# Fitting a helical minibinder to a charged and nonpolar surface

A site that mixes arginines, acidic residues, exposed backbone and nonpolar side chains asks several things of a binder at once. Charges need partners, polar groups need hydrogen bonds to replace the water they lose, and nonpolar patches need a matching shape. That is the problem posed by this target, the beta-lactamase hydrolase-like protein phosphatase-like domain-containing protein from Hyphomicrobiales.

The target sequence, which may be one domain of the protein: MEIRSVNEDFAVAGQIAPGNVAEIASAGFKSIVCNRPDTEDGAVPHDAVEEAARAAGLEFRFLPVVSGAITQEDVKGMAAILGELPHPVLAYCRSGTRCLNLYGLVQQIKG

The starting design, a 77-residue minibinder that meets the target mainly through two helices: SLNYGKMSEEERRQFRKSFPKMMAKNRRVAMEMWEENIESMRSNGGYDPKEARDDVQDMEKDLASMERWHQEIISQR

The two are predicted to dock like this:
Amino acid sequence: MEIRSVNEDFAVAGQIAPGNVAEIASAGFKSIVCNRPDTEDGAVPHDAVEEAARAAGLEFRFLPVVSGAITQEDVKGMAAILGELPHPVLAYCRSGTRCLNLYGLVQQIKG
Amino acid sequence: SLNYGKMSEEERRQFRKSFPKMMAKNRRVAMEMWEENIESMRSNGGYDPKEARDDVQDMEKDLASMERWHQEIISQR
Repeated sequence: MEIRSVNEDFAVAGQIAPGNVAEIASAGFKSIVCNRPDTEDGAVPHDAVEEAARAAGLEFRFLPVVSGAITQEDVKGMAAILGELPHPVLAYCRSGTRCLNLYGLVQQIKG
Repeated sequence: SLNYGKMSEEERRQFRKSFPKMMAKNRRVAMEMWEENIESMRSNGGYDPKEARDDVQDMEKDLASMERWHQEIISQR
């Protein structure tokens, strides 16, 4: 599993499984955000990852973002989530790209 | 973008300047992550051409959506 740091508060990854959560916790992350809809081919249901995250003492949020269709509501929702969660946060989707772009939009708007 | 419409004129101008730089960086990082994932799949004997093609299509969709955001910001002044 490859984790790419964006800054000291935020990192991105591709699809993770419940078994990856121990590594994420050991790396010092306090929260996980799933940006991948459960309906995507190859998606691991977010609730399985959430169960593992909470068992490891991590906060978890589910904010599904449709590939190629980041909306204003997604950006607003992600900004709110990042303001609530303990840092550092790991966000994941299929490859990490969607998470990276969503975070960029959050950082570019002052909300 | 909901918050863009409430920015001051100076904030909007700075946002227009910073957005292309953010995108160039994000595109480079996304390509690096994709290349690392493909190499990992090949090394582990789990390479699947459909999965690789779907990954690229997913990345292309996300980049196109960011171009839409870029155009919306430019058009708002």

All structures and binding effects here are computed, and none of these binders has been made or tested. Each trial edits the parent, meaning the best design so far, and is judged against it.

## Trial 1: p.Met33Ile

With p.Met33Ile, predicted affinity rises sharply. Met33, in the binder's first helix, lies against target Arg4 and Val12. Isoleucine keeps the Arg4 contact and exchanges Val12 for Thr97.

Other contacts shift too. Binder Phe19 gains a backbone hydrogen bond to target Gln108, and binder Asn26 bonds to the backbone of target Leu100, while binder Glu51 loses its salt bridge with target Arg94. A shorter, less flexible side chain may let the helix seat better as a whole. The edit is carried forward.

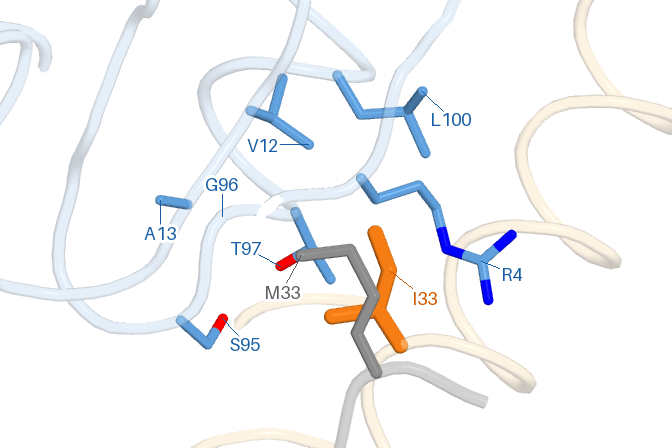
The p.Met33Ile edit near target Arg4, Val12, Thr97 and Leu100, with the old side chain in gray, the new one in orange and target residues in blue. Only one of the repeated predictions is pictured each time, with dashes for its possible hydrogen bonds; the text counts only contacts that most of the models share.

## Trial 2: p.Asp55Trp and p.Asp62Asn

Together, p.Asp55Trp and p.Asp62Asn are predicted to impair binding severely. Both remove a negative charge from the second helix. Binder Asp55 forms a salt bridge with target Arg94, whereas tryptophan rests against Ser95. Binder Asn62 preserves the hydrogen bonds to target Ser67 and the Gly68 backbone, but its packing moves from Ser67 and Asn101 to Arg98.

Losing two acids near target arginines may be costly, as may the bulk of tryptophan, but the effects cannot be separated. The parent stays.

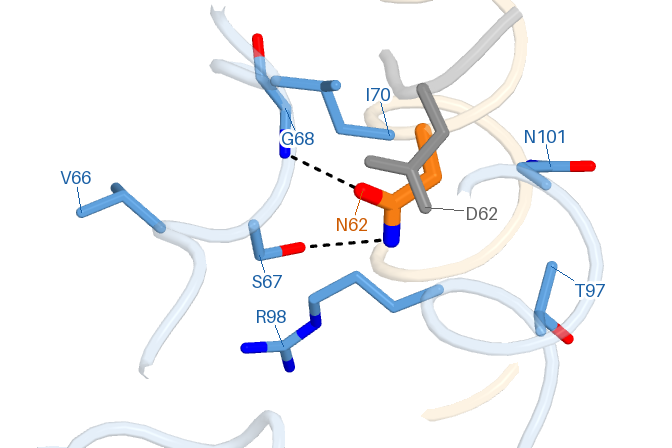
The p.Asp62Asn edit among target Ser67, Gly68, Arg98 and Asn101.

## Trial 3: p.Ile73His

The p.Ile73His variant is far inferior by the score. Ile73, late in the binder's second helix, only grazes target Gln72. The histidine variant cannot be placed reliably on the target, so there are no new contacts to interpret, and the faint original contact does not explain so large a loss. Isoleucine is retained.

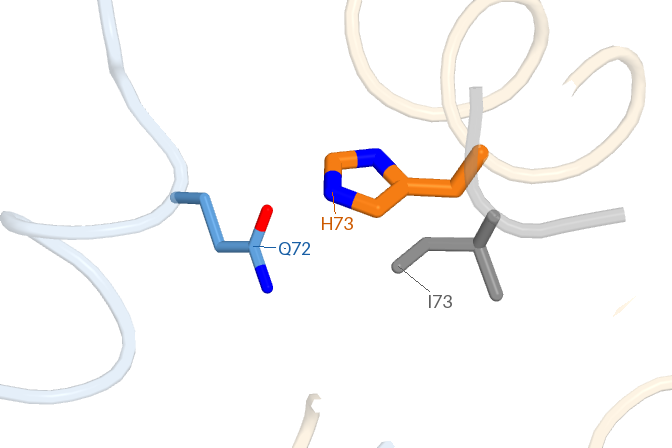
The p.Ile73His edit beside target Gln72.

## Trial 4: p.Asp55Met

Predicted affinity falls with p.Asp55Met. Binder position 55 gives up its salt bridge with target Arg94, and the methionine leans on Ser95. Neighboring binder Asp54 picks up a salt bridge with Arg94, while binder Phe19 and Trp69 lose contacts with target Gln108. In this parent, the new packing apparently fails to repay what is lost, and the edit is set aside.

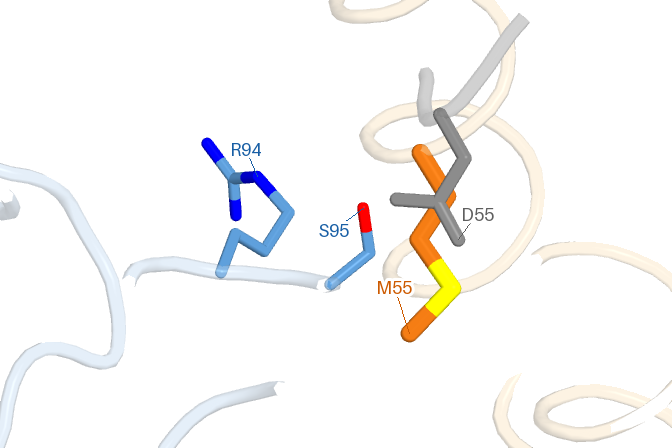
The p.Asp55Met edit with target Arg94 and Ser95.

## Trial 5: p.Asn37Gln

The modelled interface deteriorates greatly with p.Asn37Gln. The edit lengthens a first-helix side chain by one methylene and keeps its amide. Both versions merely brush target Ser95, so the local contacts offer little explanation. Farther off, binder Phe19 and Trp69 again lose their contacts with target Gln108, which may reflect a shift in seating. The parent keeps Asn37.

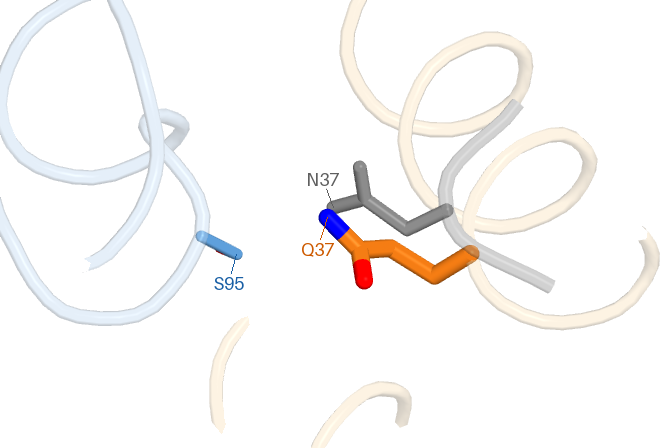
The p.Asn37Gln edit next to target Ser95.

## Trial 6: p.Lys61Tyr

After p.Lys61Tyr, predicted affinity falls steeply. Lys61, in the binder's second helix, has only glancing contact with target Gly68, and tyrosine makes little more of Ser67 and Gly68. Elsewhere, binder Asp58 gains a salt bridge with target Arg98, but backbone hydrogen bonds from binder Phe19 and Asp54 disappear.

A rigid ring with little to lie against may suit this loop less well than a flexible lysine, though the contacts do not settle the cause. The edit is dropped.

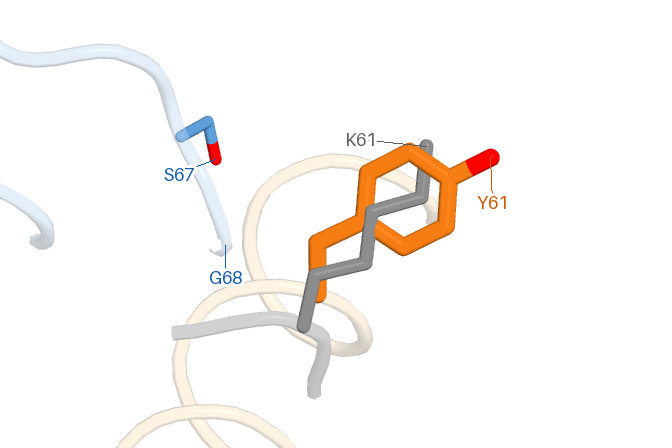
The p.Lys61Tyr edit alongside target Ser67 and Gly68.

## Trial 7: p.Leu2Phe

The p.Leu2Phe edit is predicted to improve binding. Position 2 sits in the binder's N-terminal loop, where leucine and phenylalanine both contact target Ile109. No contacts change elsewhere, so a reasonable inference is that the broader ring covers this nonpolar side chain more effectively. Phe2 joins Ile33 in the parent.

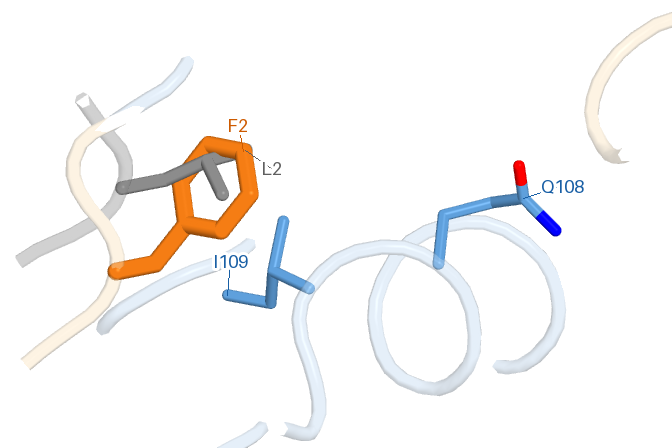
The p.Leu2Phe edit near target Gln108 and Ile109.

## Trial 8: p.Arg68Leu

With p.Arg68Leu, predicted affinity is about unchanged. Arg68, in the binder's second helix, donates a hydrogen bond to the backbone of target Gly68, while leucine finds no lasting partner. The bond seems to add little, perhaps because water serves both groups nearly as well. The parent keeps arginine.

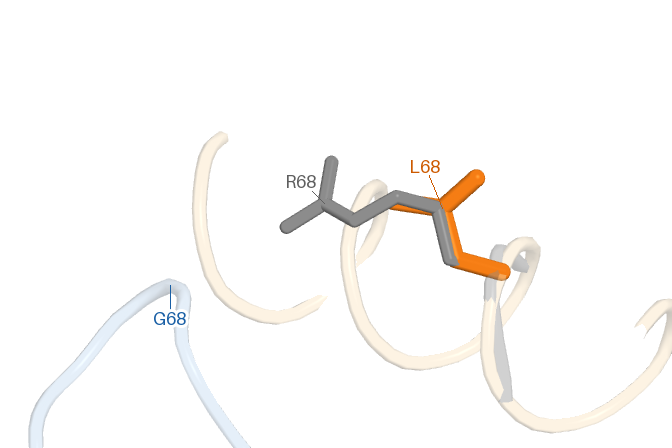
The p.Arg68Leu edit with target Gly68.

## Trial 9: p.Pro49Glu

The p.Pro49Glu variant is roughly level with the parent by the score. Neither residue makes a persistent target contact from this position early in the binder's second helix. That probably explains why changing both charge and backbone flexibility matters so little. The edit is not carried forward.

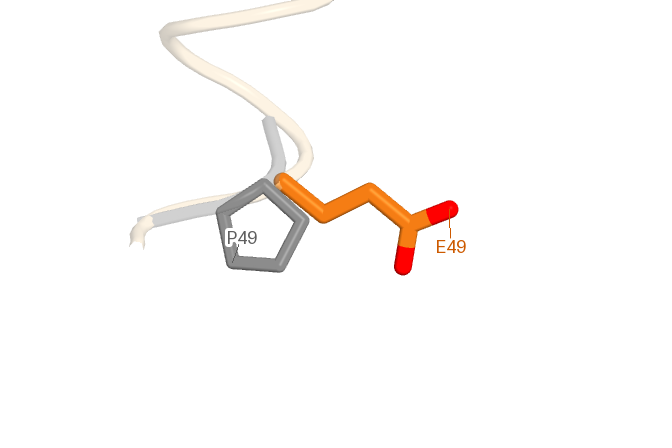
The p.Pro49Glu edit, with no target residue near enough to draw.

## Trial 10: p.Met22Gly

The p.Met22Gly edit is predicted to impair binding greatly. Met22 reaches from the binder's first helix to target Gly104 and Gln108, whereas glycine scarcely reaches Gln108. Binder Phe15 also loses its packing against Gln108, and binder Ser18 and Phe19 lose their hydrogen bonds to it, although Phe19 now rests against it.

Methionine probably fills the space over target Gly104 and supports the surrounding contacts. Glycine leaves that space empty and may also loosen the helix here. Met22 stays.

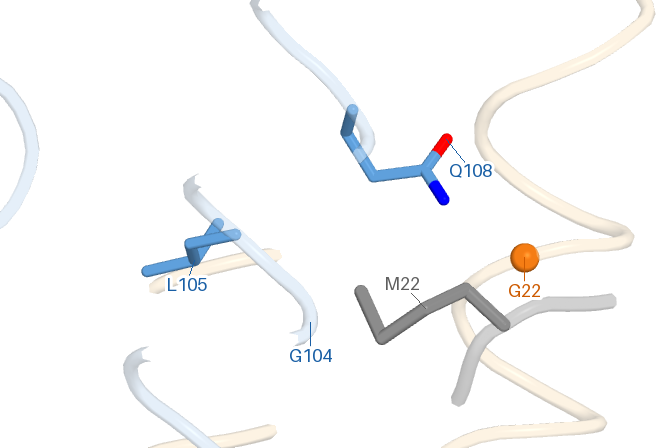
The p.Met22Gly edit opposite target Gly104, Leu105 and Gln108.

## Trial 11: p.Ser18Asn and p.Met22His

When p.Ser18Asn and p.Met22His are combined, the modelled interface deteriorates. In the first helix, binder Ser18 hydrogen-bonds to target Gln108, but asparagine holds no stable contact. Binder His22 touches Gln108 and supplies a hydrogen bond of its own, yet lacks methionine's contact with target Gly104.

The replacement bond seems insufficient to make up for the original arrangement, though either edit could be responsible. Neither is kept.

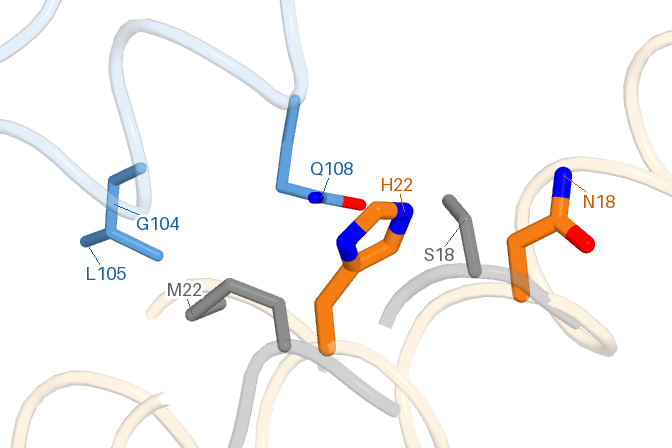
The p.Ser18Asn and p.Met22His edits with target Gly104, Leu105 and Gln108.

## Trial 12: p.Glu36Asp

Predicted affinity holds about steady with p.Glu36Asp. Glu36, in the binder's first helix, forms a salt bridge with target Arg4 while lying near the like charge of target Glu2. The shorter aspartate keeps the bridge and avoids that close approach, with no evident net benefit. Either acid appears to serve, and the parent remains as it is.

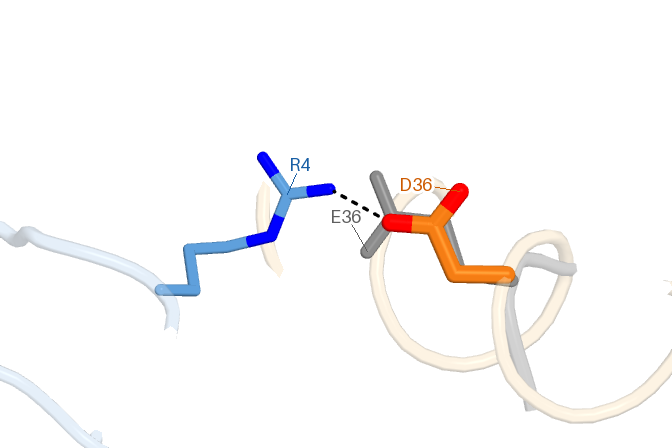
The p.Glu36Asp edit beside target Arg4.

## Trial 13: p.Ala30Gly and p.Asp55Met

The modelled interface improves with p.Ala30Gly and p.Asp55Met together. Ala30, in the binder's first helix, sits against target Thr97, while glycine only skims Thr97 and Leu100. Binder Met55 replaces the salt bridge to target Arg94 with packing against both Arg94 and Ser95. Binder Asn37 gains a hydrogen bond to the Ser95 backbone, and binder Lys50 gains a salt bridge with target Asp41.

In trial 4, p.Asp55Met alone is unfavorable, so context appears to matter. Removing the methyl group at position 30 may let the binder settle where methionine fits better. However, p.Ala30Gly is not tried alone, and the parent has also acquired Phe2, so the gain belongs to the pair. Both edits are carried forward.

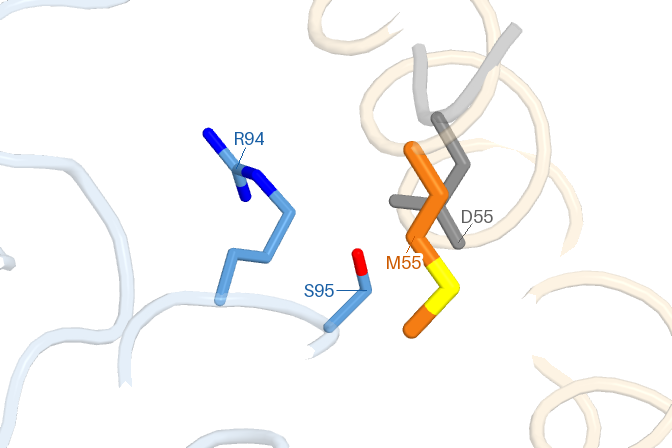
The p.Asp55Met edit next to target Arg94 and Ser95.

## Trial 14: p.Asp54Leu

The p.Asp54Leu variant is inferior by the score. Asp54, in the binder's second helix, lies along target Arg94 and forms a salt bridge with it, despite the nearby negative charge of target Asp41. Leucine preserves the packing but cannot pair with the arginine's charge, and binder Trp69 also loses touch with target Gln108. The attraction to Arg94 seems to outweigh the repulsion from Asp41. Aspartate stays.

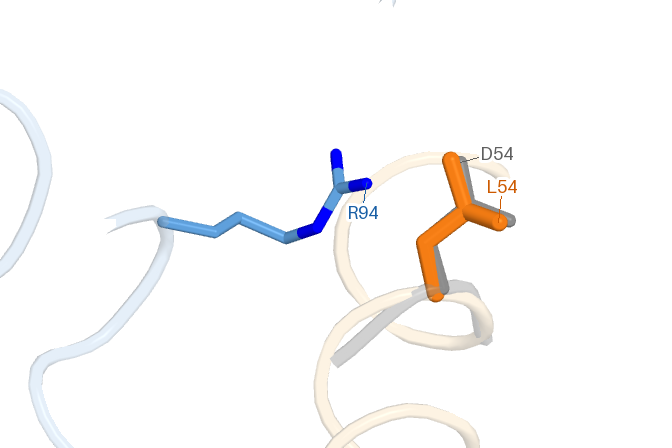
The p.Asp54Leu edit with target Arg94.

## Trial 15: p.Ile33Tyr

With p.Ile33Tyr, predicted affinity falls. Binder Ile33 nestles among target Arg4, Thr97 and Leu100. Tyrosine keeps Arg4 but leaves the other two, reaching out to hydrogen-bond with the backbones of target Glu2 and Gly14. Meanwhile, binder Asn37 loses its bond to target Ser95, and binder Phe19 loses its bond to target Gln108.

Compact nonpolar packing appears to be worth more here than the new polar contacts. The parent retains Ile33.

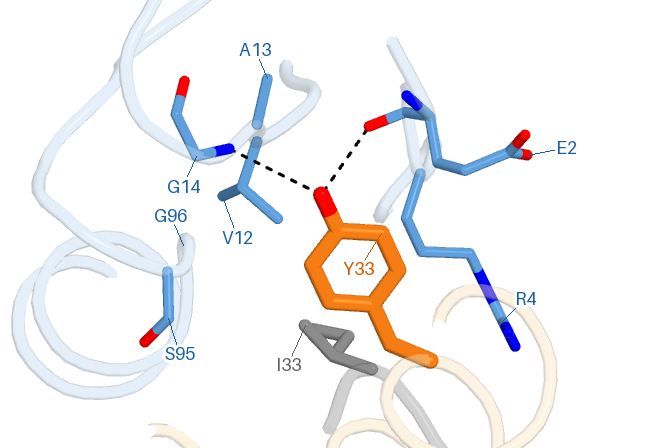
The p.Ile33Tyr edit among target Glu2, Arg4, Val12 and Gly14.

## Trial 16: p.Phe2His and p.Phe19Arg

The combination of p.Phe2His and p.Phe19Arg is predicted to impair binding severely. Binder Phe2 covers target Ile109, and binder Phe19, in the first helix, makes a backbone hydrogen bond to target Gln108. Neither replacement maintains a target contact.

Arginine has the same backbone groups as phenylalanine, so losing that bond suggests the region has moved. Two polar substitutions may disrupt nonpolar packing at this end of the binder, but their shares are unknown. Both are discarded.

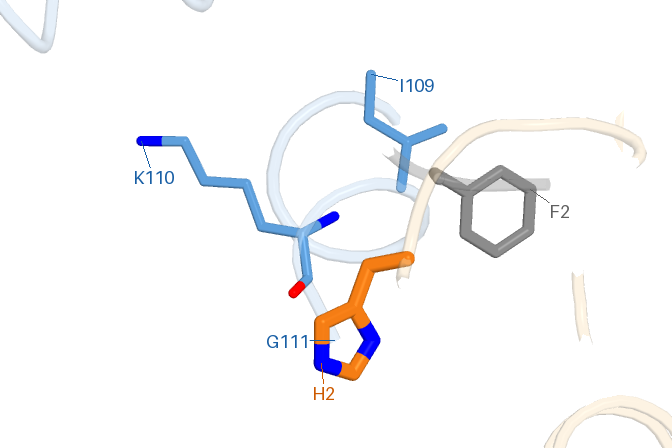
The p.Phe2His edit near target Ile109, Lys110 and Gly111, with the old binder laid onto the new pose.

## The design with p.Leu2Phe, p.Ala30Gly, p.Met33Ile and p.Asp55Met

The best design of the series is the variant from trial 13, which carries these four edits. It is far superior to the start by the score, and its interface is predicted with confidence.

Its sequence: SFNYGKMSEEERRQFRKSFPKMMAKNRRVGMEIWEENIESMRSNGGYDPKEARDMVQDMEKDLASMERWHQEIISQR

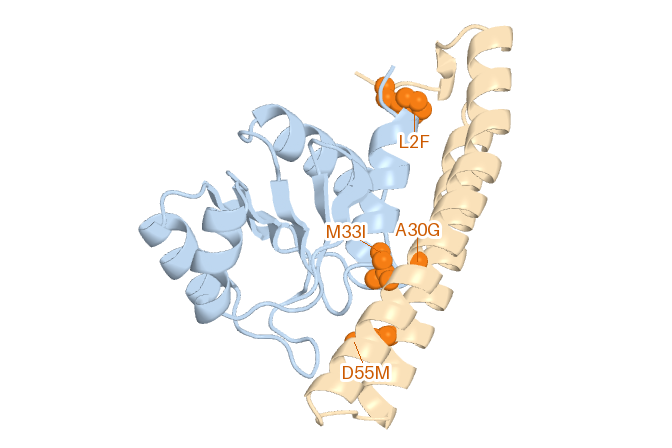
The whole final complex, with the target in pale blue, the binder in pale orange and the side chains that differ from the start as orange spheres.

## What this target wants from a binder

Along the target helix bearing Thr97, Leu100, Gly104 and Ile109, the predictions favor nonpolar side chains of the right shape. On the binder, that means compact isoleucine at 33, methionine at 22 and phenylalanine at 2. Binder Ser18, Phe19 and Asn26 add hydrogen bonds to the same helix. Binder Met59, Met66 and Trp69 extend the packing, although no trial tests them.

Around the target's arginines, the predictions mostly favor acids. Binder Glu32 and either acid at 36 meet target Arg4, while binder Glu51, Asp54 and Asp58 surround target Arg94, with Asp58 also reaching Arg98. Binder Asp62 hydrogen-bonds to the target loop at Ser67 and Gly68, and binder Asn37 to the backbone of target Ser95. Methionine at binder position 55 is favored only in the design that also has Gly30 and Phe2. Binder positions 49 and 68 tolerate the substitutions tried.

The predictions argue against removing the binder's side chain at 22 or its charge at 54, lengthening Asn37, and placing tyrosine at 33 or 61 or histidine at 73. They also disfavor the binder pairs Trp55 with Asn62, Asn18 with His22, and His2 with Arg19. Overall, they favor preserving close nonpolar fit over trading it for new hydrogen bonds.